The most distinctive feature of this target site is a phenylalanine in the middle of a strand, a large aromatic ring that a binder has to cover while also pairing with the strand's backbone. The target is a Zn-ribbon domain-containing OB-fold protein from a Dehalococcoidia bacterium, and the sequence shown may be one domain of it. The structures and binding outcomes described here were all computed; none was measured in a laboratory.

Target sequence: MTAEQKKEEQPEFIQFRYPREVPYEHALGYQSKFANALKQGRIIATKCPVCGRCTIPPRIVCPFHHVKQTEWVDQGQRGRLISAFKINFPMFNSRTGELQNWENPIIAVELEGGARMDGWCAETDPSKLKTGMLLEAVWRPEEERQGRADDILHWKPVEE

The binder is a minibinder of 64 residues, and the first template was this design.

Starting binder sequence: GLSPEEKEELIQRALRISFFLIRRNRRERAAAGLPSSRPKRATIEIRVNSNGVVIVNIPPEFFQ

Predicted structure:
């Protein structure tokens, strides 16, 4: 199957936000708690009291039931692969001025606690990736963490 | 096994990711003082392998 890009006469390509960007509806207090947990190597999310769904970024109000989500749930360090995208695209490296290949697939994982999170996969061969496979977070050293989702360097496959 | 709806959703996400990466590349080249061009015609190839992984090939013309 081939998706066709719109022709050159279009003045601008369709914009896509990277999935790890924080939505503007987040309360600063919830984001600060999430960020501090990331610095400590913990992934936490808020839980809907009606359906039990956990969300990352942590939401104050359930998008489904419109109730406050005040319970915080640790999401663990492992998740199952939902989807993977291997984008073959030499990216410009502003530090070196050169194009470099980005080998790691972009993935979405469902965490042990039920929330979903995007990240990079350590496995670069798409034939070795399957929906539902177990993955484990690999963290940046604590001194390099900034309270951002990329405090998790990547997700690596784990044998079951 | 992906349904047609699931496959279409993955393809649309892959397109959005691809255009984001192209735009970011152009912004970073511009910030570094480098020229960039827009290809007159280009096709982004998207396929889904047997494991459901989406593989995208962005033509090199988008990088110049």
């Amino acid at each position: 199957m081939t998706a066709e890009q719109k022709k050159e006469e279009q003045p601008e390509f369709i914009q896509f936000r990277y999935p790890r960007e924080v939505p503007y509806e987040h309360a600063l207090g919830y984001q600060s708690k999430f960020a501090n947990a990331l610095k400590q190597g913990r992934i936490i999310a808020t839980k809907c009291p009606v359906c039990g769904r956990c969300t990352i970024p942590p939401r104050i109000v359930c998008p489904f039931h419109h109730v406050k989500q005040t319970e915080w749930v640790d999401q663990g360090q492992r998740g199952r692969l939902i989807s993977a995208f291997k984008i073959n695209f030499p990216m410009f490296n502003s530090r070196t001025g050169e194009l470099q290949n980005w080998e790691n697939p972009i993935i979405a994982v469902e965490l042990e606690g039920g929330a979903r999170m995007d990240g990079w996969c350590a496995e670069t061969d798409p034939s070795k990736l399957k929906t539902g496979m177990l993955l484990e977070a690999v963290w940046r050293p604590e001194e390099e963490r900034q309270g951002r989702a990329d405090d998790i360097l990547h997700w690596k496959p784990v044998e079951e | 096994g992906l349904s047609p709806e699931e496959k279409e959703e993955l393809i649309q996400r892959a397109l959005r990711i691809s255009f984001f990466l192209i735009r970011r590349n152009r912004r970073e080249r511009a910030a570094a003082g480098l020229p960039s061009s827009r290809p007159k015609r280009a096709t982004i190839e998207i396929r889904v392998n047997s494991n459901g992984v989406v593989i995208v090939n962005i033509p090199p013309e988008f990088f110049q």

The phenylalanine is Phe85 of the target, in the strand that runs from Ser83 to Asn88. Beyond it lies a largely hydrophobic stretch: Ile87, Phe89, Pro90, Met91 and Phe92. A second patch, from Pro126 to Thr131, is more polar and offers backbone groups for hydrogen bonding.

In the starting model the binder met this surface with two elements. Its first helix laid Arg13, Ala14, Ile17, Leu21, Asn25 and Arg29 along the hydrophobic stretch. Its second strand, through Val54, Val56 and Ile58, paired backbone to backbone with target residues Ala84, Lys86 and Asn88. Asn49, Asn51, Val53 and Ile55 faced the Pro126 patch, and Phe63, near the binder's C-terminus, rested on Phe89 and Pro90.

## Round 1: Ile55Met

Ile55Met was computed to be unfavorable, so the template stayed as it was. Ile55 sits in the binder's second strand, where its side chain lay against the target's Pro126. The new methionine could not be placed reliably in the model, so its contacts are unknown. One plausible reason is shape: isoleucine is branched next to the backbone, which suits a strand, whereas methionine is long and flexible.

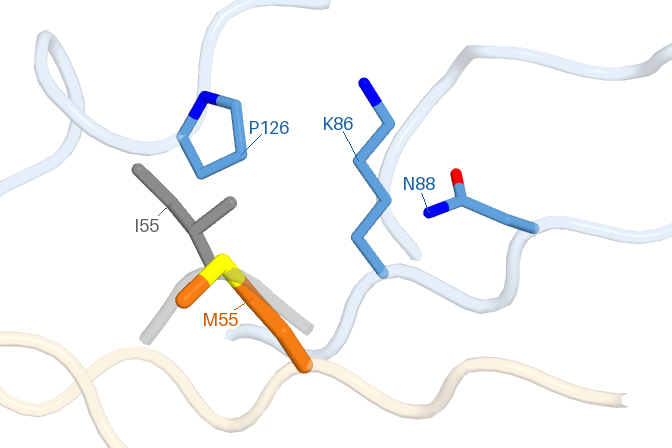
Close-up of Ile55Met, with the old side chain in gray, the new one in orange and target residues Lys86, Asn88 and Pro126 in blue. Here and below, any dashes link polar atoms that lie close in one sampled model; a bond that most other predictions lack is treated as absent in the text.

## Round 2: Arg13Asn

The prediction put Arg13Asn behind the template, and it was not kept. Arg13, on the binder's first helix, had hydrogen-bonded to the target's Ser83 and lain along Phe85. The position of the asparagine was too uncertain to read contacts from. Asparagine is much shorter than arginine, so it probably could not cover Phe85 in the same way.

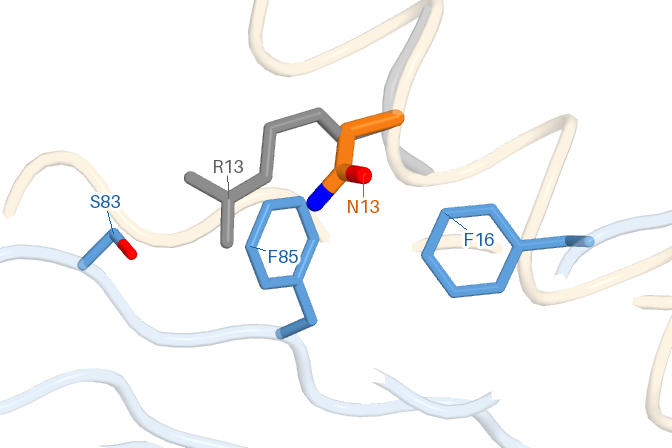
Close-up of Arg13Asn, laid onto the earlier design's pose, with target residues Phe16, Ser83 and Phe85.

## Round 3: Arg13Leu

Arg13Leu left the predicted binding about where it was, and the template kept its arginine. The leucine lost the hydrogen bond to the target's Ser83 but still covered Phe85. The binder also shifted, and its Asn25 no longer rested on Phe89. Taken with the asparagine result, this suggests that hydrophobic cover over Phe85 matters more here than the bond to Ser83.

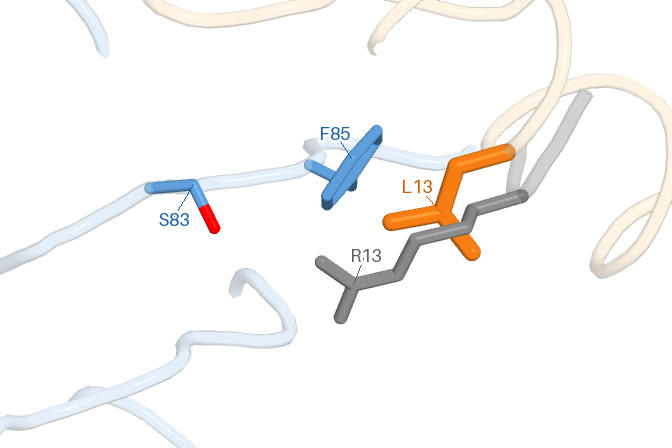
Close-up of Arg13Leu, with target residues Ser83 and Phe85.

## Round 4: Arg24Phe

Arg24Phe was expected to help, and it was carried forward into the template. Arg24 lies on the first helix and had only a marginal contact with the target's Met91. The phenylalanine settled firmly against that methionine as the pose shifted. A likely reason is that an uncharged aromatic ring is a better partner for a hydrophobic methionine than a charged arginine.

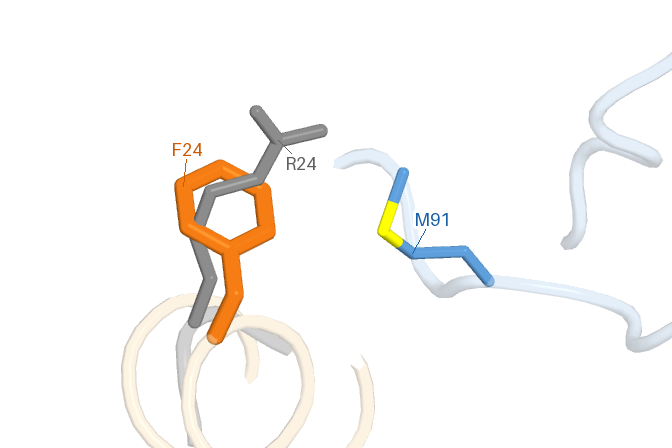
Close-up of Arg24Phe, with target residue Met91.

## Round 5: Phe63Met

With Phe24 in place, Phe63Met came out ahead in the prediction and joined the template. Phe63 sits in the loop near the binder's C-terminus, and in this template it touched the target's Pro90 and Leu99. The methionine gave up Leu99 and rested on Phe89 and Pro90 instead. Elsewhere, the binder's Leu21 gained a contact with Met91. Methionine's flexibility may have let it fit this uneven hydrophobic surface more closely than a rigid ring could.

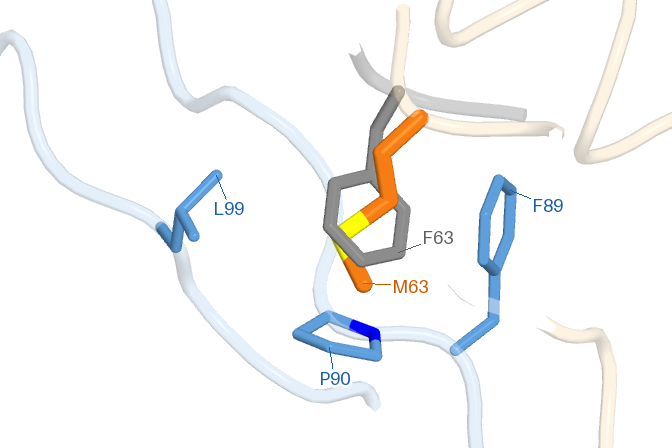
Close-up of Phe63Met, with target residues Phe89, Pro90 and Leu99.

## Round 6: Val54Met

Val54Met was computed to be strongly unfavorable, and the template was unchanged. Val54 is central to the binder's second strand: its backbone paired with the target's Ala84 and Lys86 while its side chain covered Phe85. No dependable position emerged for the methionine, so it is not known which of these contacts survived. The longer side chain may simply have been too large for the space between the strand and Phe85.

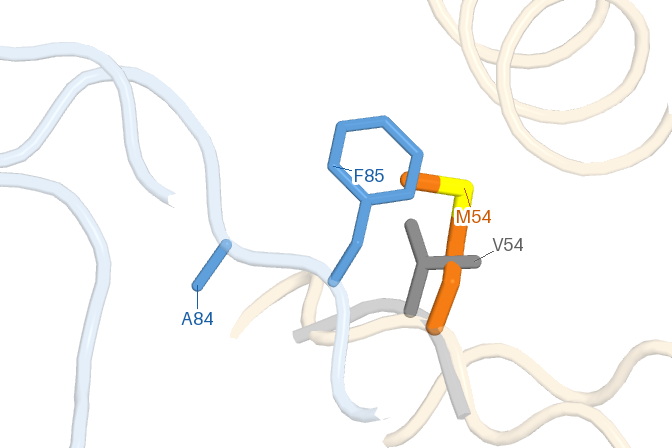
Close-up of Val54Met, laid onto the earlier design's pose, with target residues Ala84 and Phe85.

## Round 7: Ile17Tyr + Leu21Glu

Together, Ile17Tyr and Leu21Glu were expected to hurt, and neither was kept. Both positions are on the helix face that meets the target's hydrophobic stretch. Tyr17 held the contacts Ile17 had made with Phe85, Ile87 and Ile106. Glu21 stayed near Phe89 and Met91 but lost Ile87. The shifted pose brought new contacts, from the binder's Glu28 to Ser94 and from Ile58 to Ile87, yet these did not make up the difference. A charged glutamate is a poor match for such hydrophobic neighbors, although the pair leaves the tyrosine's share unknown.

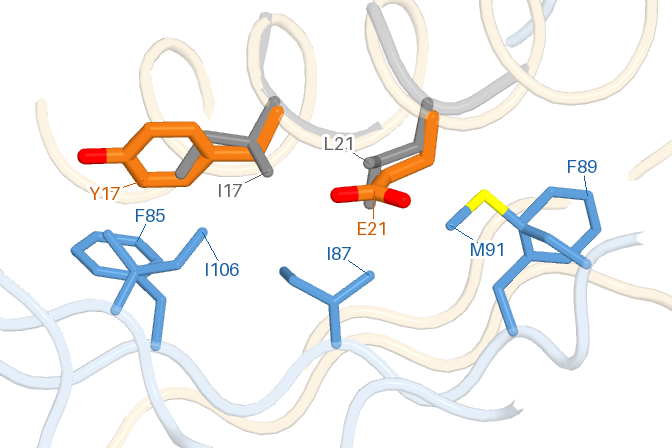
Close-up of Ile17Tyr + Leu21Glu, with the old binder laid onto the new pose and target residues Phe85, Ile87, Phe89, Met91 and Ile106.

## Round 8: Ala14Val

Ala14Val fell far behind the template in the prediction and was dropped. Ala14 is a small residue on the first helix, lying against the target's Phe85. Valine kept that contact, and the binder's Ile58 even gained one with Ile87, so the contacts do not explain the size of the loss. The pose did shift, and one possibility is that valine's extra bulk was hard to fit where the helix meets Phe85.

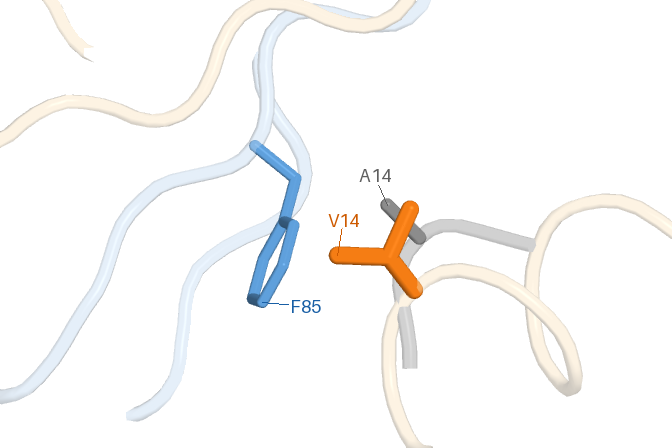
Close-up of Ala14Val, with target residue Phe85.

## Round 9: Asn25Gln

Asn25Gln made little difference to the predicted binding, and the template kept asparagine. Asn25 sits further along the helix, where it touched the target's Phe89 and Met91 and its side chain hydrogen-bonded to the backbone of Phe92. Glutamine preserved all of this and also reached the ring of Phe92. Both residues carry the same amide group, which probably explains why one could stand in for the other.

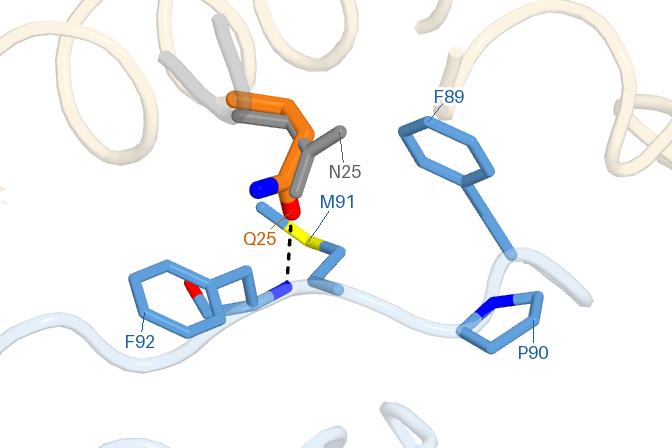
Close-up of Asn25Gln, with target residues Phe89, Pro90, Met91 and Phe92.

## Round 10: Val54Glu

Val54Glu was predicted to weaken binding severely, and the template stood. This substitution returned to the strand position that covers the target's Phe85 and pairs with Ala84 and Lys86. The glutamate, too, had no reliable placement in the model. The likely problem is its negative charge, which is poorly suited to a position facing an aromatic ring.

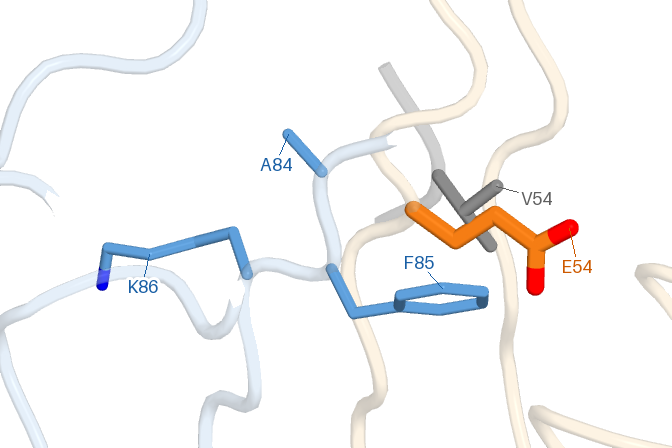
Close-up of Val54Glu, laid onto the earlier design's pose, with target residues Ala84, Phe85 and Lys86.

## Round 11: Arg29Ile + Asn57Glu

The pair Arg29Ile and Asn57Glu was computed to be highly unfavorable, and neither was carried forward. Arg29, late in the first helix, had lain against the target's Phe92; the isoleucine left that ring and touched Leu99 instead. On the second strand, Glu57 kept Asn57's hydrogen bond to Asn88 and also rested against that residue. As the pose shifted, the binder's Asn25 gained a hydrogen bond to the backbone of Pro90, and Glu28 moved onto Phe92. In exchange, Arg13 lost Phe85, while Ile17 and Leu21 both lost Ile87. That loss of hydrophobic contact along the helix fits the result, but the round cannot say which substitution caused it.

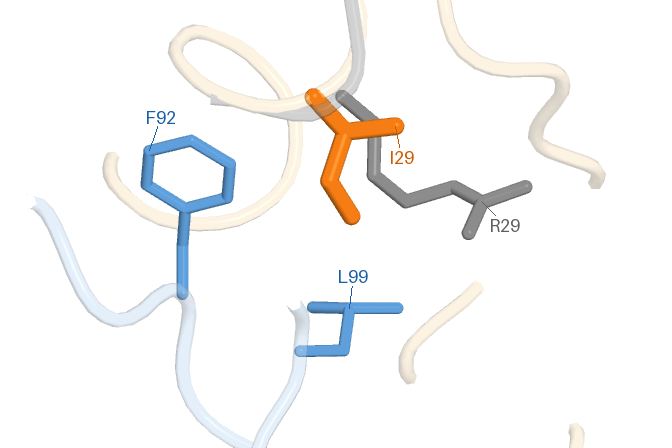
Close-up of Arg29Ile, with the old binder laid onto the new pose and target residues Phe92 and Leu99.

## Round 12: Asn25Glu + Met63Phe

Asn25Glu and Met63Phe, tried together, came out behind in the prediction, leaving the template with Asn25 and Met63. Glu25 kept the hydrogen bond to the backbone of the target's Phe92 and the contacts with Phe89 and Met91, and it added the Phe92 ring. Phe63 held on to Phe89 but lost Pro90. In the shifted pose, Arg29 gained a hydrogen bond to the backbone of Pro90, and Ile58 a contact with Ile87. Leu21 and Phe24, however, both came away from Met91, and Ile22 from Phe89. Losing that hydrophobic cover probably mattered. The result also agrees with the earlier preference for methionine over phenylalanine at 63, but glutamate's own effect remains untested.

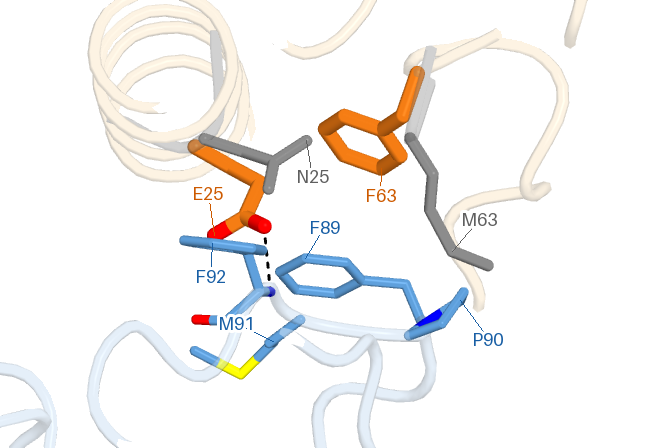
Close-up of Asn25Glu + Met63Phe, with the old binder laid onto the new pose and target residues Phe89, Pro90, Met91 and Phe92.

## Round 13: Leu21Gln + Ile22Gln

Leu21Gln with Ile22Gln was expected to hurt badly, and the template was retained. These neighbors on the first helix covered the hydrophobic center of the site: Leu21 met the target's Ile87, Phe89 and Met91, and Ile22 met Phe89. Neither glutamine could be positioned with any certainty. Polar amides are poor replacements for aliphatic side chains against such a surface, though this round does not separate the two positions.

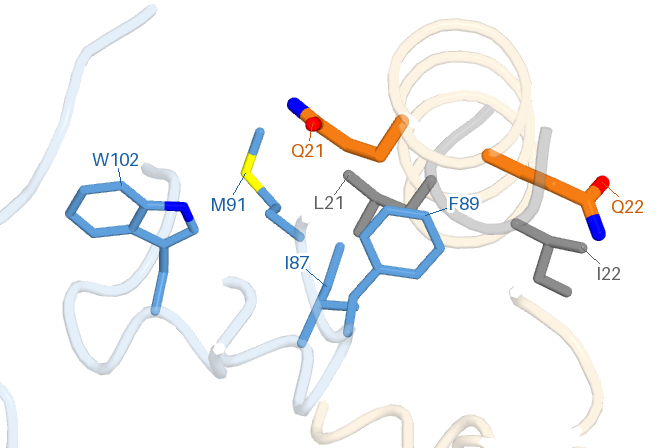
Close-up of Leu21Gln + Ile22Gln, with target residues Ile87, Phe89, Met91 and Trp102.

## Round 14: Leu21Asn

On its own, Leu21Asn was computed to be strongly unfavorable, and leucine stayed in the template. The asparagine still touched the target's Phe89 and Met91 but lost Ile87. Its neighbors moved too: Ile17 came off Phe85, and Phe24 and Asn25 came off Met91, while Asn25 picked up Leu99. Asparagine is both shorter and more polar than leucine, so it probably could not hold this hydrophobic contact together.

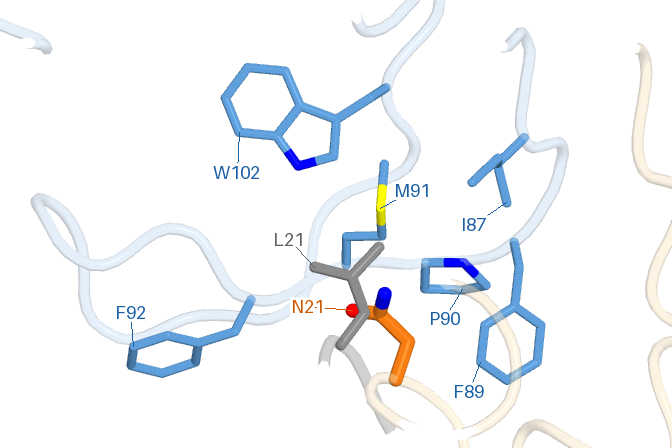
Close-up of Leu21Asn, with target residues Ile87, Phe89, Pro90, Met91, Phe92 and Trp102.

## Round 15: Val53Ser + Pro60Lys

Val53Ser and Pro60Lys together were predicted to improve binding, and both were carried into the template. Val53, at the start of the second strand, had touched the target's Ala84 and Leu129. Ser53 exchanged those contacts for Pro126, resting against it and hydrogen-bonding to its backbone through the serine side chain. The side chain of the binder's Asn51 likewise moved its hydrogen bond from the backbone of Leu129 to that of Pro126. Position 60, in a loop, had no steady contact with the target before or after. A small polar side chain plausibly suits the exposed backbone at Pro126, but the lysine's contribution was never tested separately.

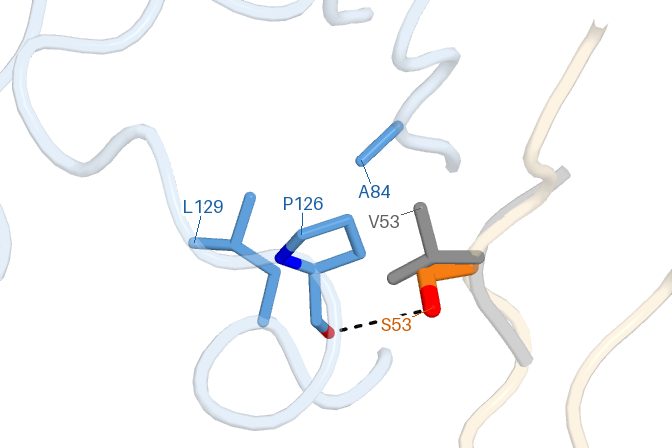
Close-up of Val53Ser, with target residues Ala84, Pro126 and Leu129.

## Round 16: Ala31Gln + Val54Ala

Ala31Gln and Val54Ala left the design far behind the template in the prediction, and neither was kept. Ala31, on the helix, had no steady contact with the target, and Gln31 only grazed Ser94. Ala54 kept the backbone pairing with Ala84 and Lys86 but no longer covered Phe85. The binder's Asn51 regained its hydrogen bond to the backbone of Leu129. Alanine is probably too small to reach Phe85, which would make backbone pairing alone insufficient, though glutamine's part in the loss cannot be ruled out.

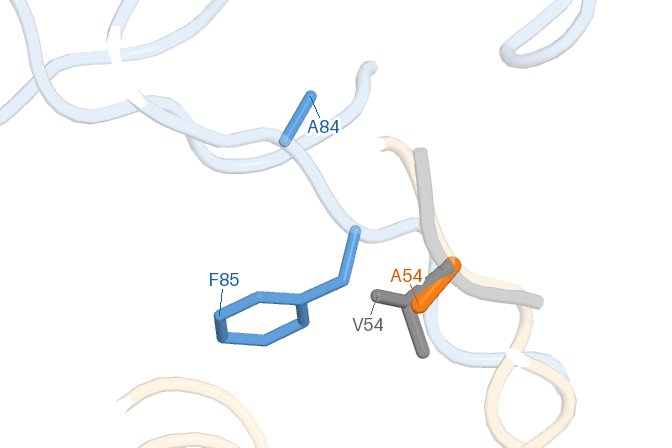
Close-up of Val54Ala, with target residues Ala84 and Phe85.

## Round 17: Arg29Lys

Arg29Lys was computed to be unfavorable, and arginine remained. Lysine has the same charge and still rested against the target's Phe92, so the listed contacts do not account for the drop. One possible reason is that arginine's flat, wide charged group covers an aromatic ring better than lysine's compact one.

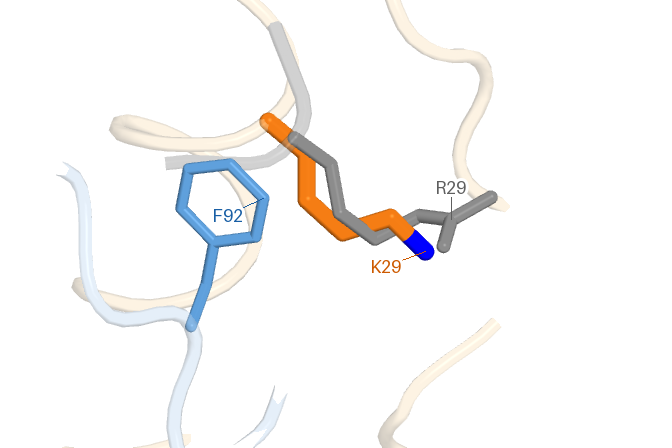
Close-up of Arg29Lys, with target residue Phe92.

## Round 18: Leu21Met

Leu21Met was predicted to bind about as well as the template, which was left unchanged. The methionine kept every contact leucine had made, with the target's Ile87, Phe89 and Met91. Both side chains are hydrophobic and similar in size, which probably explains the near tie.

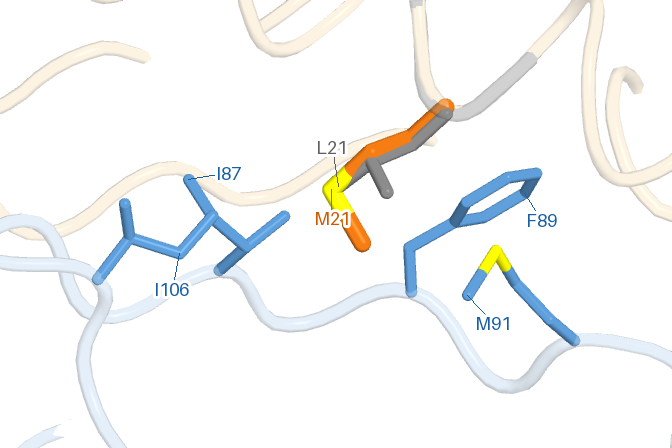
Close-up of Leu21Met, with the old binder laid onto the new pose and target residues Ile87, Phe89, Met91 and Ile106.

## The resulting design

The best design of the run was the template from round 15, carrying Arg24Phe, Phe63Met, Val53Ser and Pro60Lys. Its predicted binding was far better than that of the starting design, and its interface was modelled with confidence.

Final binder sequence: GLSPEEKEELIQRALRISFFLIRFNRRERAAAGLPSSRPKRATIEIRVNSNGSVIVNIPKEFMQ

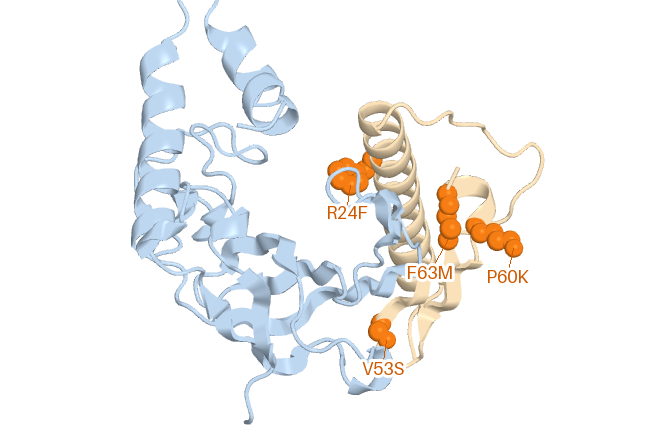
The whole final complex, with the target in pale blue, the binder in pale orange and the side chains that differ from the start shown as orange spheres.

## What this target wants from a binder

The predictions favored a binder that covers Phe85 from two sides while pairing with its strand. From the binder's strand, position 54 called for valine: methionine and glutamate were both strongly unfavorable, and so was alanine, though it was tried alongside another substitution. From the helix, position 14 favored alanine over valine, and position 13 accepted arginine or leucine but not the shorter asparagine.

Along Ile87, Phe89 and Met91, the predictions favored hydrophobic side chains. Leucine and methionine were interchangeable at position 21, where asparagine alone was very costly; glutamine and glutamate also did poorly there, but only in pairs. Phenylalanine was preferred to arginine at 24, although its contact with Met91 was not among the steady ones in the final model. Methionine was preferred to phenylalanine at 63.

Around Phe92, position 25 worked with either asparagine or glutamine, both of which could hydrogen-bond to the target backbone. Position 29 favored arginine over lysine, and isoleucine did badly there as part of a pair.

At the Pro126 patch, isoleucine was preferred to methionine at 55. Serine at 53 looked promising for its hydrogen bond to the backbone, but it was tested only together with lysine at 60.

The choices to avoid, as far as these predictions go, are polar or charged residues facing the hydrophobic center, extra bulk at 14, and any side chain at 54 that is much larger or smaller than valine.